The target is an Imm63 family immunity protein from Pseudomonadota.

Target sequence: MVASIHEIQSMVDELGKIVDAPKSSLIVLSAPADDGAPYVELHDNSFSYVSSERGYEIYNKSTGSLDELLYWIMSRVVRQMAVKYELDNRAGNCDTRRVYFSRFVQLLGEIKPEWAELARQDVDEILKSSPYLDS

Starting minibinder: SEEEEKEIRRKVKKYAKRRLKKFKKSKKFTKKKAVKKVMNSLEKGYDIPMLYYKVITDTVEEVVEEFMKN

Structure prediction before any mutation:
Amino acid sequence: MVASIHEIQSMVDELGKIVDAPKSSLIVLSAPADDGAPYVELHDNSFSYVSSERGYEIYNKSTGSLDELLYWIMSRVVRQMAVKYELDNRAGNCDTRRVYFSRFVQLLGEIKPEWAELARQDVDEILKSSPYLDS
Amino acid sequence: SEEEEKEIRRKVKKYAKRRLKKFKKSKKFTKKKAVKKVMNSLEKGYDIPMLYYKVITDTVEEVVEEFMKN
């Protein structure tokens, strides 16, 4: 095991400061809330990031990389911030995802420049199957 | 896909209507404020897929508009 929940929470708090994330969005759960909010499971050589609702697993991702785990955690935080930003800055004649995706990539890159590329890849994968539709 | 979007619209409509009923007793509010309240509530309990952001937000707006007409 390469990190404890306490250490992960501390890292998430520090990363959140960079983008002035709401403190409530930075709480790292270590047990299911069963409302869809994800939690972290620690294993000997890996981490799992798990979302469940009413006992049903929505997703379960695993990684041996602390950096990748932190990316998943901060991606959720940043997505919440990007939603708020897009709703506040909504342009009436374009695909709303343009502002949403742009902010998502921007904020992740502000936290860690290497994460901007990962975020762009995530967005590009979506756009492959669902191109922008401005009207 | 089209079938996935239909299912998401159905679920989001149900959620948004339920959430709006909870706030109807408090005060009248603007469309923009109502949409933000519903979206904020949805995000806190769910990990919204980026793929469906537009479908979800468009659906919430439609429900809020219908709610405010009644």
């Amino acid at each position: 095991m390469v990190a404890s929940i306490h250490e992960i929470q501390s890292m998430v708090d520090e990363l959140g400061k960079i983008v002035d994330a709401p403190k409530s969005s930075l709480i790292v759960l270590s047990a299911p809330a069963d409302d869809g909010a994800p939690y972290v499971e620690l294993h000997d050589n890996s981490f799992s990031y798990v979302s469940s609702e009413r006992g049903y697993e929505i997703y379960n991702k695993s990684t041996g990389s602390l950096d990748e785990l932190l990316y998943w955690i901060m991606s959720r935080v940043v997505r919440q911030m990007a939603v708020k930003y897009e709703l506040d800055n909504r342009a009436g004649n374009c695909d709303t995802r343009r502002v949403y995706f742009s902010r998502f990539v921007q904020l992740l890159g502000e936290i860690k420049p290497e994460w901007a590329e990962l975020a762009r890849q995530d967005v590009d994968e979506i756009l492959k199957s669902s191109p922008y539709l401005d009207s | 896909s089209e079938e996935e979007e239909k299912e998401i619209r159905r679920k989001v409509k149900k959620y948004a209507k339920r959430r709006l009923k909870k706030f109807k007793k408090s005060k009248k509010f603007t469309k923009k404020k109502a949409v933000k309240k519903v979206m904020n509530s949805l995000e806190k309990g769910y990990d919204i897929p980026m793929l469906y952001y537009k479908v979800i937000t468009d659906t919430v707006e439609e429900v809020v508009e219908e709610f405010m007409k009644n």

Every structure and outcome here comes from computer prediction, not from an assay.

The first mutant carried K44G and G45R at the end of binder helix 2. K44 had only grazed target A37, R76 and Q80, while G45 made a backbone hydrogen bond with target A37. The modelled interaction got stronger, and this mutant became the parent. G44 had no steady contact and R45 only brushed target D35. Binder K54 and T57 gained contacts with target L133 and T96, while binder Y46 lost its hold on target E53. An arginine may suit this acidic patch, but the contacts do not clearly explain the gain.

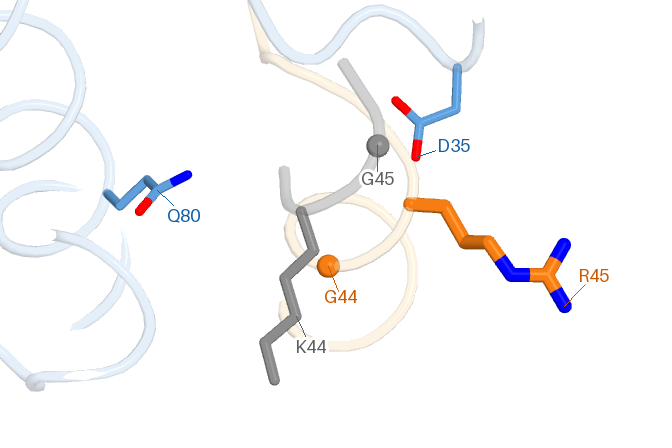
G45R and K44G near target D35 and Q80, with old side chains in gray, new ones in orange and target residues in blue. In every panel, a dashed line is a polar contact in that particular model; the text goes by what most predictions agree on, which may be fewer bonds.

V35E, K36Y and E43F came next, all in helix 2. V35 had skimmed target R90, K36 lay against target L87 with a salt bridge to D88, and E43 rested on target Q80 and V83. The modelled interaction was essentially unchanged, so the parent stayed. E35 paired with target R90, Y36 packed on target K84 and L87, and F43 on V83. Trading one salt bridge for another may have evened out.

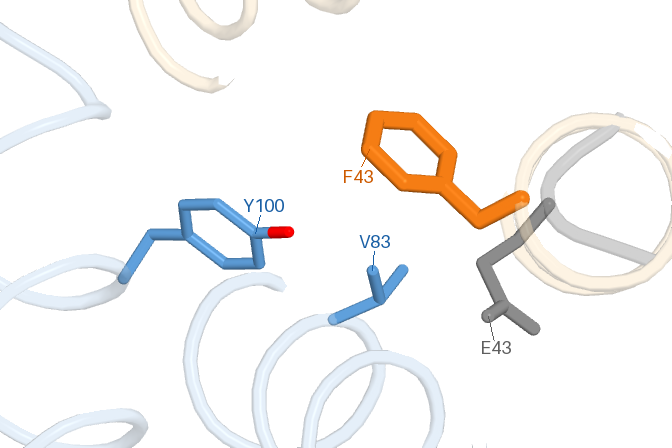
E43F with target V83 and Y100.

K36Y and E43M changed two of the same positions, this time with Y46K in the loop after helix 2, where the tyrosine barely reached target E53. The modelled interaction weakened. The binder shifted, putting Y36 on target K84, M43 on target Y100 and K46 on target Y59. Binder R18 reached target E53 but also approached the like-charged R54. Binder D47 lost its salt bridge to target R79, which, along with the lost bridge to D88, may account for the decline.

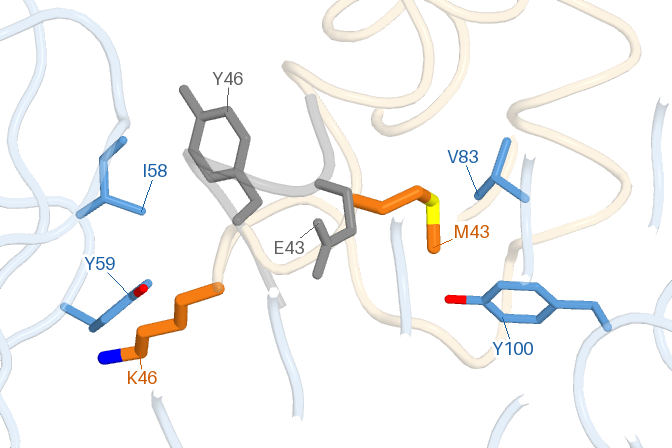
E43M and Y46K with target I58, Y59, V83 and Y100.

Another mutant combined K36W with M50Q and Y53M in helix 3. Besides the K36 contacts, this put two clusters in play: M50 sat among target R79, Y100, F101, F104 and I126, and Y53 lay on target V83, E86, T96, R97 and Y100, hydrogen bonding to E86. The modelled interaction became far weaker, with no reliable placement of the binder. Disturbing both clusters at once was a plausible cause, though the three mutations cannot be separated.

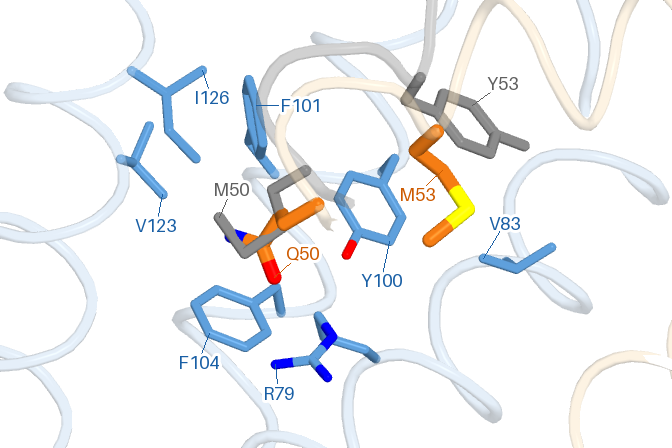
M50Q and Y53M with target R79, V83, Y100, F101, F104 and I126.

E43Y alone replaced the glutamate that rested on target Q80 and V83. This strengthened the modelled interaction and gave a new parent. Y43 packed on V83 and made a backbone hydrogen bond to Q80. Binder Y46 settled against target G36 and regained its hydrogen bond to target E53, although the recently gained contact with L133 and hydrogen bond to T96 disappeared. An aromatic ring probably covers the nonpolar valine better than a carboxylate does.

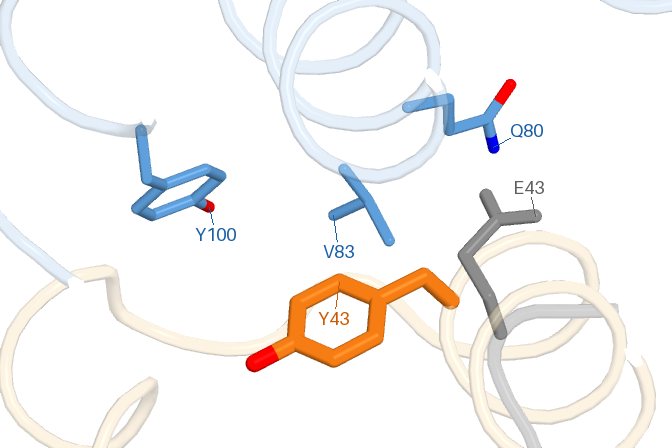
E43Y with target Q80, V83 and Y100.

Y46F was then joined by K54G and T57V in helix 3. Y46 had its new hold on target G36 and E53, K54 lay along target D95 and R97, and T57 touched target T96 and hydrogen bonded to R90. The result was a weaker modelled interaction. All three replacements made only glancing contact. Loss of two hydrogen-bonding hydroxyls likely contributed, and glycine may also have loosened the helix.

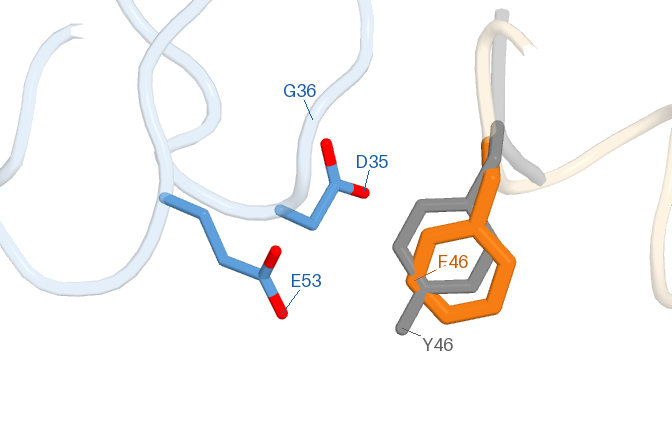
Y46F with target D35, G36 and E53.

Y43G and Y46K exchanged the tyrosines that lay on target V83 and on target G36 and E53. Here the modelled interaction weakened sharply. G43 hardly reached target Q80, K46 merely grazed target G36 and R76, and binder Y53 and T57 slipped off target T96. Lysine formed no salt bridge with target E53, suggesting that a positive charge could not stand in for the ring and its hydroxyl.

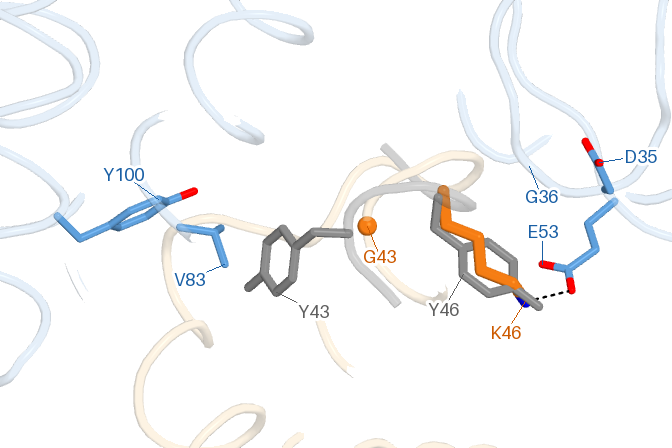
Y46K and Y43G with target D35, G36, E53, V83 and Y100.

The next mutant carried Y46F, I48H and M50R. Y46 bonded to target E53, loop residue I48 lightly touched target R79, and M50 occupied the pocket lined by target Y100, F101 and F104. The modelled interaction was much weaker, and no trustworthy pose emerged. Arginine would bring charge into a mostly nonpolar pocket beside target R79, a likely penalty, but it was not tested alone.

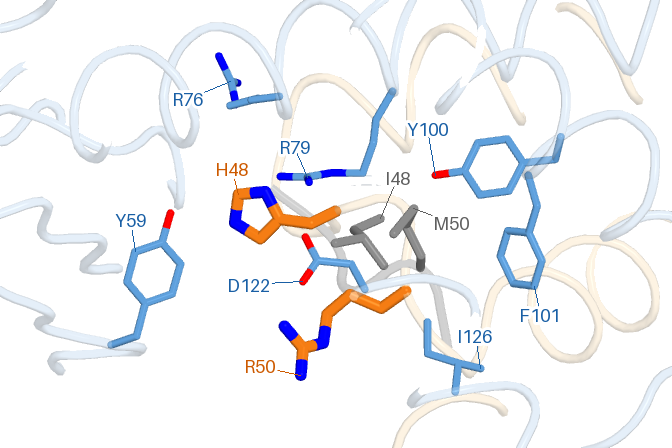
M50R and I48H with target Y59, R76, R79, Y100, F101, D122 and I126.

Y43F, L51Q and Y53L followed. Y43 covered target V83, L51 in helix 3 skimmed target R97, I126 and S130, and Y53 spanned the surface from target V83 to Y100. The modelled interaction lost much of its strength, leaving the binder's position uncertain. Since phenylalanine at 43 had been tolerated in an earlier combination, suspicion fell more on the helix 3 mutations, especially the loss of the broad Y53 ring.

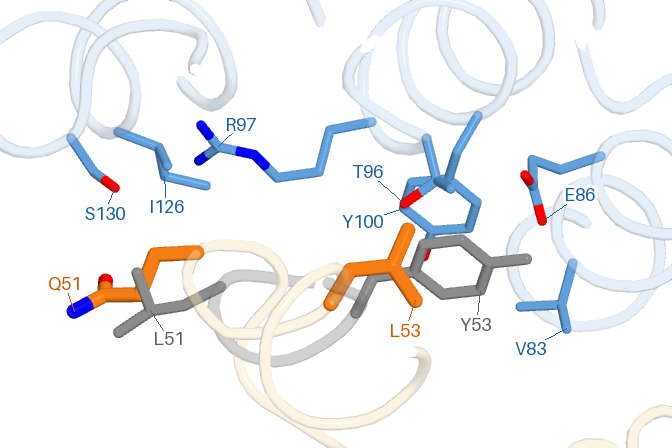
Y53L and L51Q with target V83, E86, T96, R97, Y100, I126 and S130.

Y53F on its own removed just the hydroxyl that bonded to target E86. The modelled interaction got weaker. F53 packed on the same target residues as the tyrosine, but the hydrogen bond was gone, and binder T57 lost its contacts with target R90 and T96. The hydroxyl therefore seemed to matter in its own right, perhaps by holding this part of helix 3 in place.

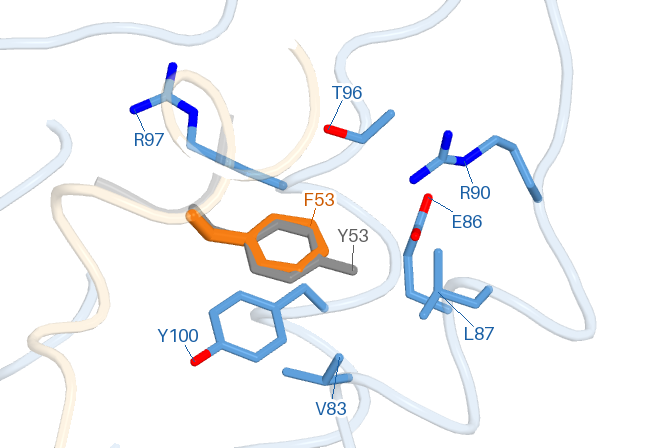
Y53F with target V83, E86, L87, R90, T96, R97 and Y100.

Y46R, Y53L and E61N altered the residues that hydrogen bonded to target E53 and E86 and, farther along helix 3, formed a salt bridge with target R90. A far weaker modelled interaction resulted, without a dependable pose. Giving up three polar anchors and two rings together was probably too much, though no single mutation could be blamed.

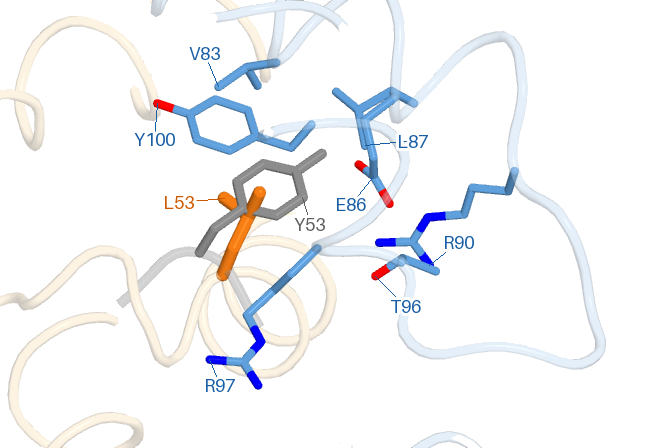
Y53L with target V83, E86, L87, R90, T96, R97 and Y100.

G44A and L51I changed two lightly engaged binder residues, G44 near target R76 and Q80, and L51 near target R97, I126 and S130. The modelled interaction held about level, and the parent was retained. A44 made a backbone hydrogen bond to R76 and I51 packed on I126, while binder Y43 lost its bond to Q80. These small gains and losses may have cancelled.

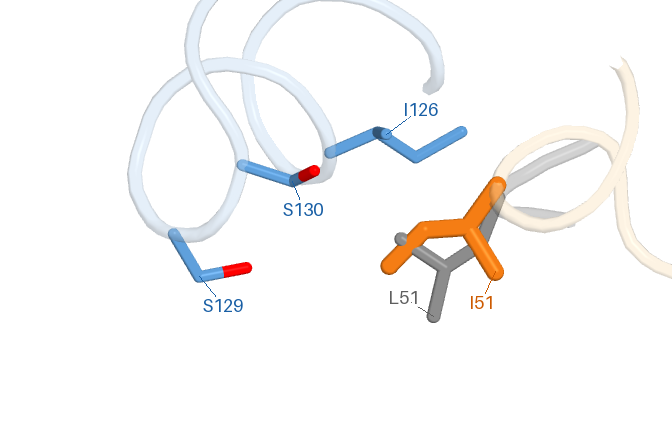
L51I with target I126, S129 and S130.

R45K, K54H and E61M were tried together. In this parent, R45 bonded to the backbone of target D35 and formed a salt bridge with target E53, K54 lay on target D95 and R97, and E61 paired with target R90. The mutations weakened the modelled interaction. K45 paired with D35 instead of E53, H54 kept only R97, and M61 merely packed on R90. Binder T57 also let go of target R90 and T96, so new backbone bonds to target R76 and R79 apparently did not compensate.

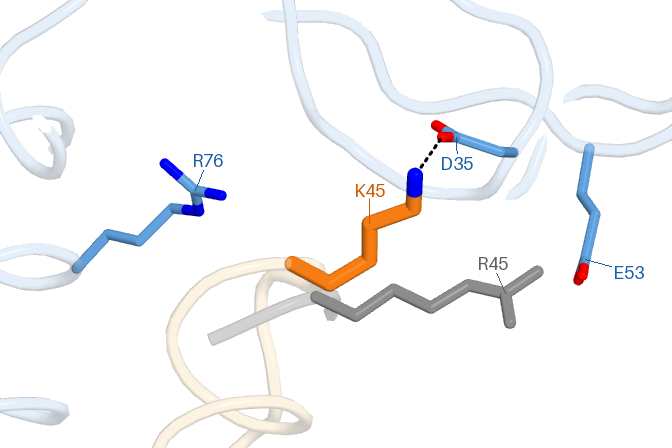
R45K with target D35, E53 and R76.

M50W alone changed the methionine nestled among target R79, Y100, F101, F104 and I126. The modelled interaction became dramatically weaker, and the binder could not be placed with confidence. The large, rigid indole was probably more than this pocket could hold.

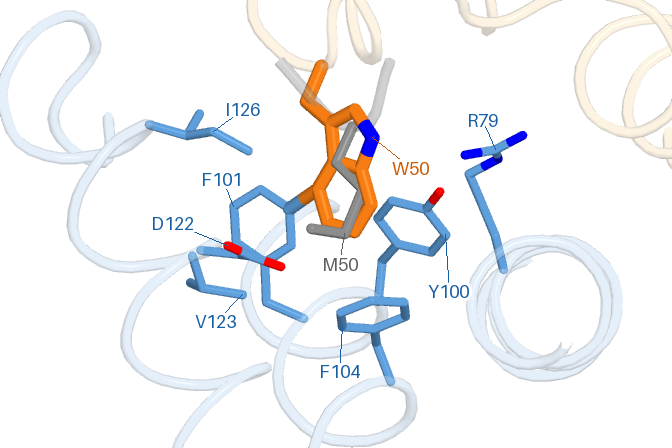
M50W with target R79, Y100, F101, F104, D122, V123 and I126.

M50Q, also alone, put a side chain of similar length into the same pocket. The modelled interaction was weaker than the parent's. Q50 kept the contacts with target R79 and the aromatic residues but lost I126. Glutamine seemed to fit, yet its polar amide was likely a poor match for the greasy lining.

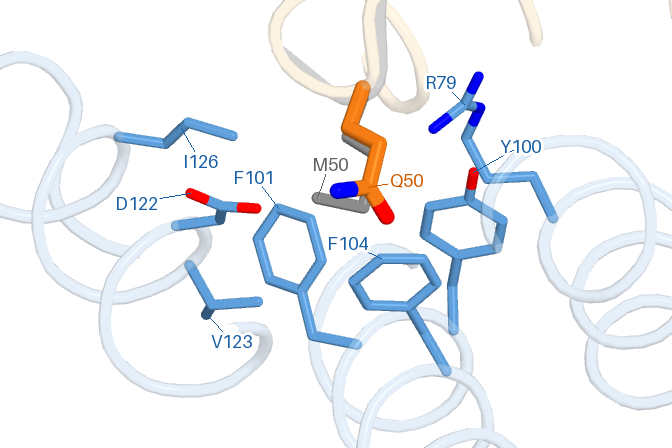
M50Q with target R79, Y100, F101, F104, D122, V123 and I126.

I48Q changed the loop residue that only brushed target R79. It too weakened the modelled interaction. Q48 touched R79 just as lightly, while binder T57 lost target R90 and T96. The local contacts do not explain this, though isoleucine may help shape the loop.

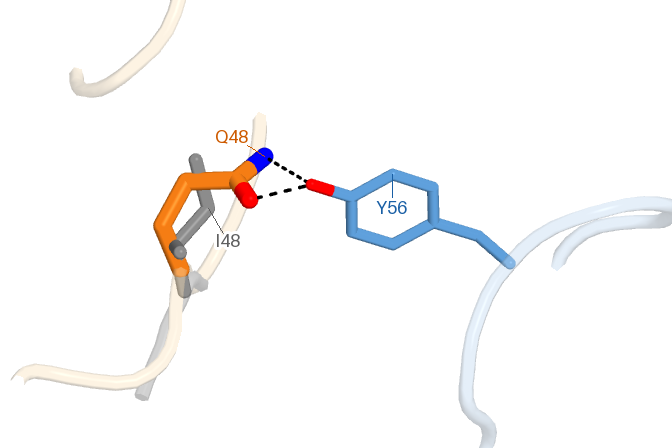
I48Q with target Y56.

I8V, M50L and L51R were then combined. I8, in helix 1, had no steady target contact, M50 filled the aromatic pocket, and L51 skimmed its rim at target R97, I126 and S130. The modelled interaction grew stronger, making this the parent. V8 stayed away from the target, L50 kept all of the methionine's contacts, R51 packed on I126, and binder I48 gained a backbone hydrogen bond to target R79. Leucine may fill the pocket with less flexibility to lose, and arginine can lay its long stem on a nonpolar rim, but neither effect was isolated.

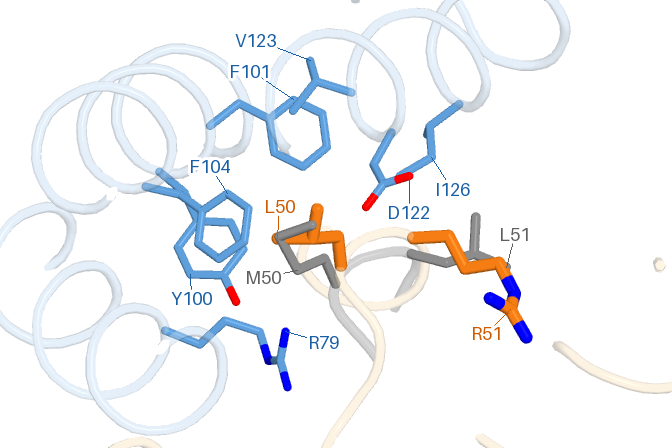
M50L and L51R with target R79, Y100, F101, F104, D122, V123 and I126.

K32S and Y53D changed a helix 2 lysine that grazed target L87 and the tyrosine bonded to target E86. The modelled interaction turned far weaker, with no credible pose. Aspartate would remove the ring and set a negative charge beside E86, making it the likelier cause.

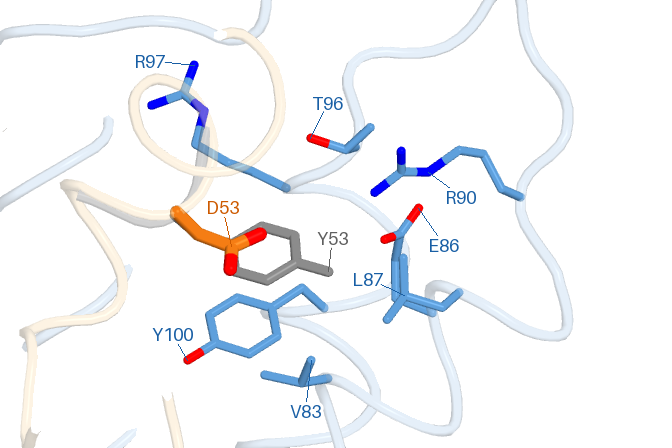
Y53D with target V83, E86, L87, R90, T96, R97 and Y100.

The best design overall carried I8V, E43Y, K44G, G45R, M50L and L51R. Its modelled interaction was far stronger than the starting binder's, and its interface was predicted with confidence.

Final sequence: SEEEEKEVRRKVKKYAKRRLKKFKKSKKFTKKKAVKKVMNSLYGRYDIPLRYYKVITDTVEEVVEEFMKN

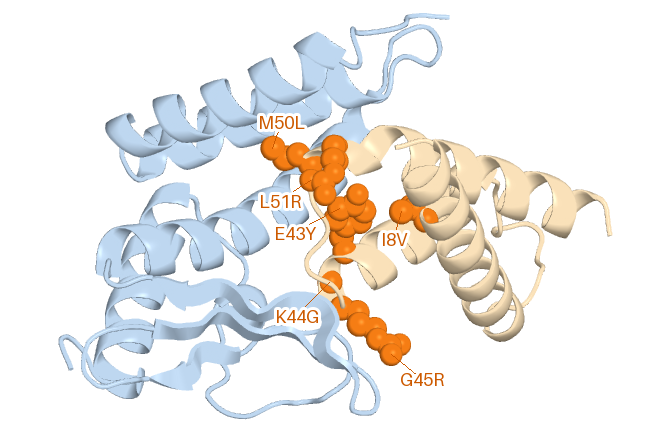
The final complex, with the target in pale blue, the binder in pale orange and side chains that differ from the start as orange spheres.

The predictions favored an interface centered on binder positions 50 and 53. Position 50 called for a medium-sized nonpolar side chain, leucine or methionine, against target Y100, F101, F104 and I126. Position 53 called for tyrosine, with its ring across target V83, T96, R97 and Y100 and its hydroxyl on E86. Tyrosine was also favored at 43, over target V83, and at 46, against target G36 and E53.

Around this core, the best model paired binder K36 with target D88, R45 with target E53, D47 with target R79, and E61 and T57 with target R90, while K54 lay along target D95 and R97. Support for these came from contacts and combined mutants only. Positions 44 and 51 appeared more tolerant. The predictions argued against bulky or polar residues at 50, any of the tested substitutes for Y53, glutamine at 48, and stripping several polar anchors at once.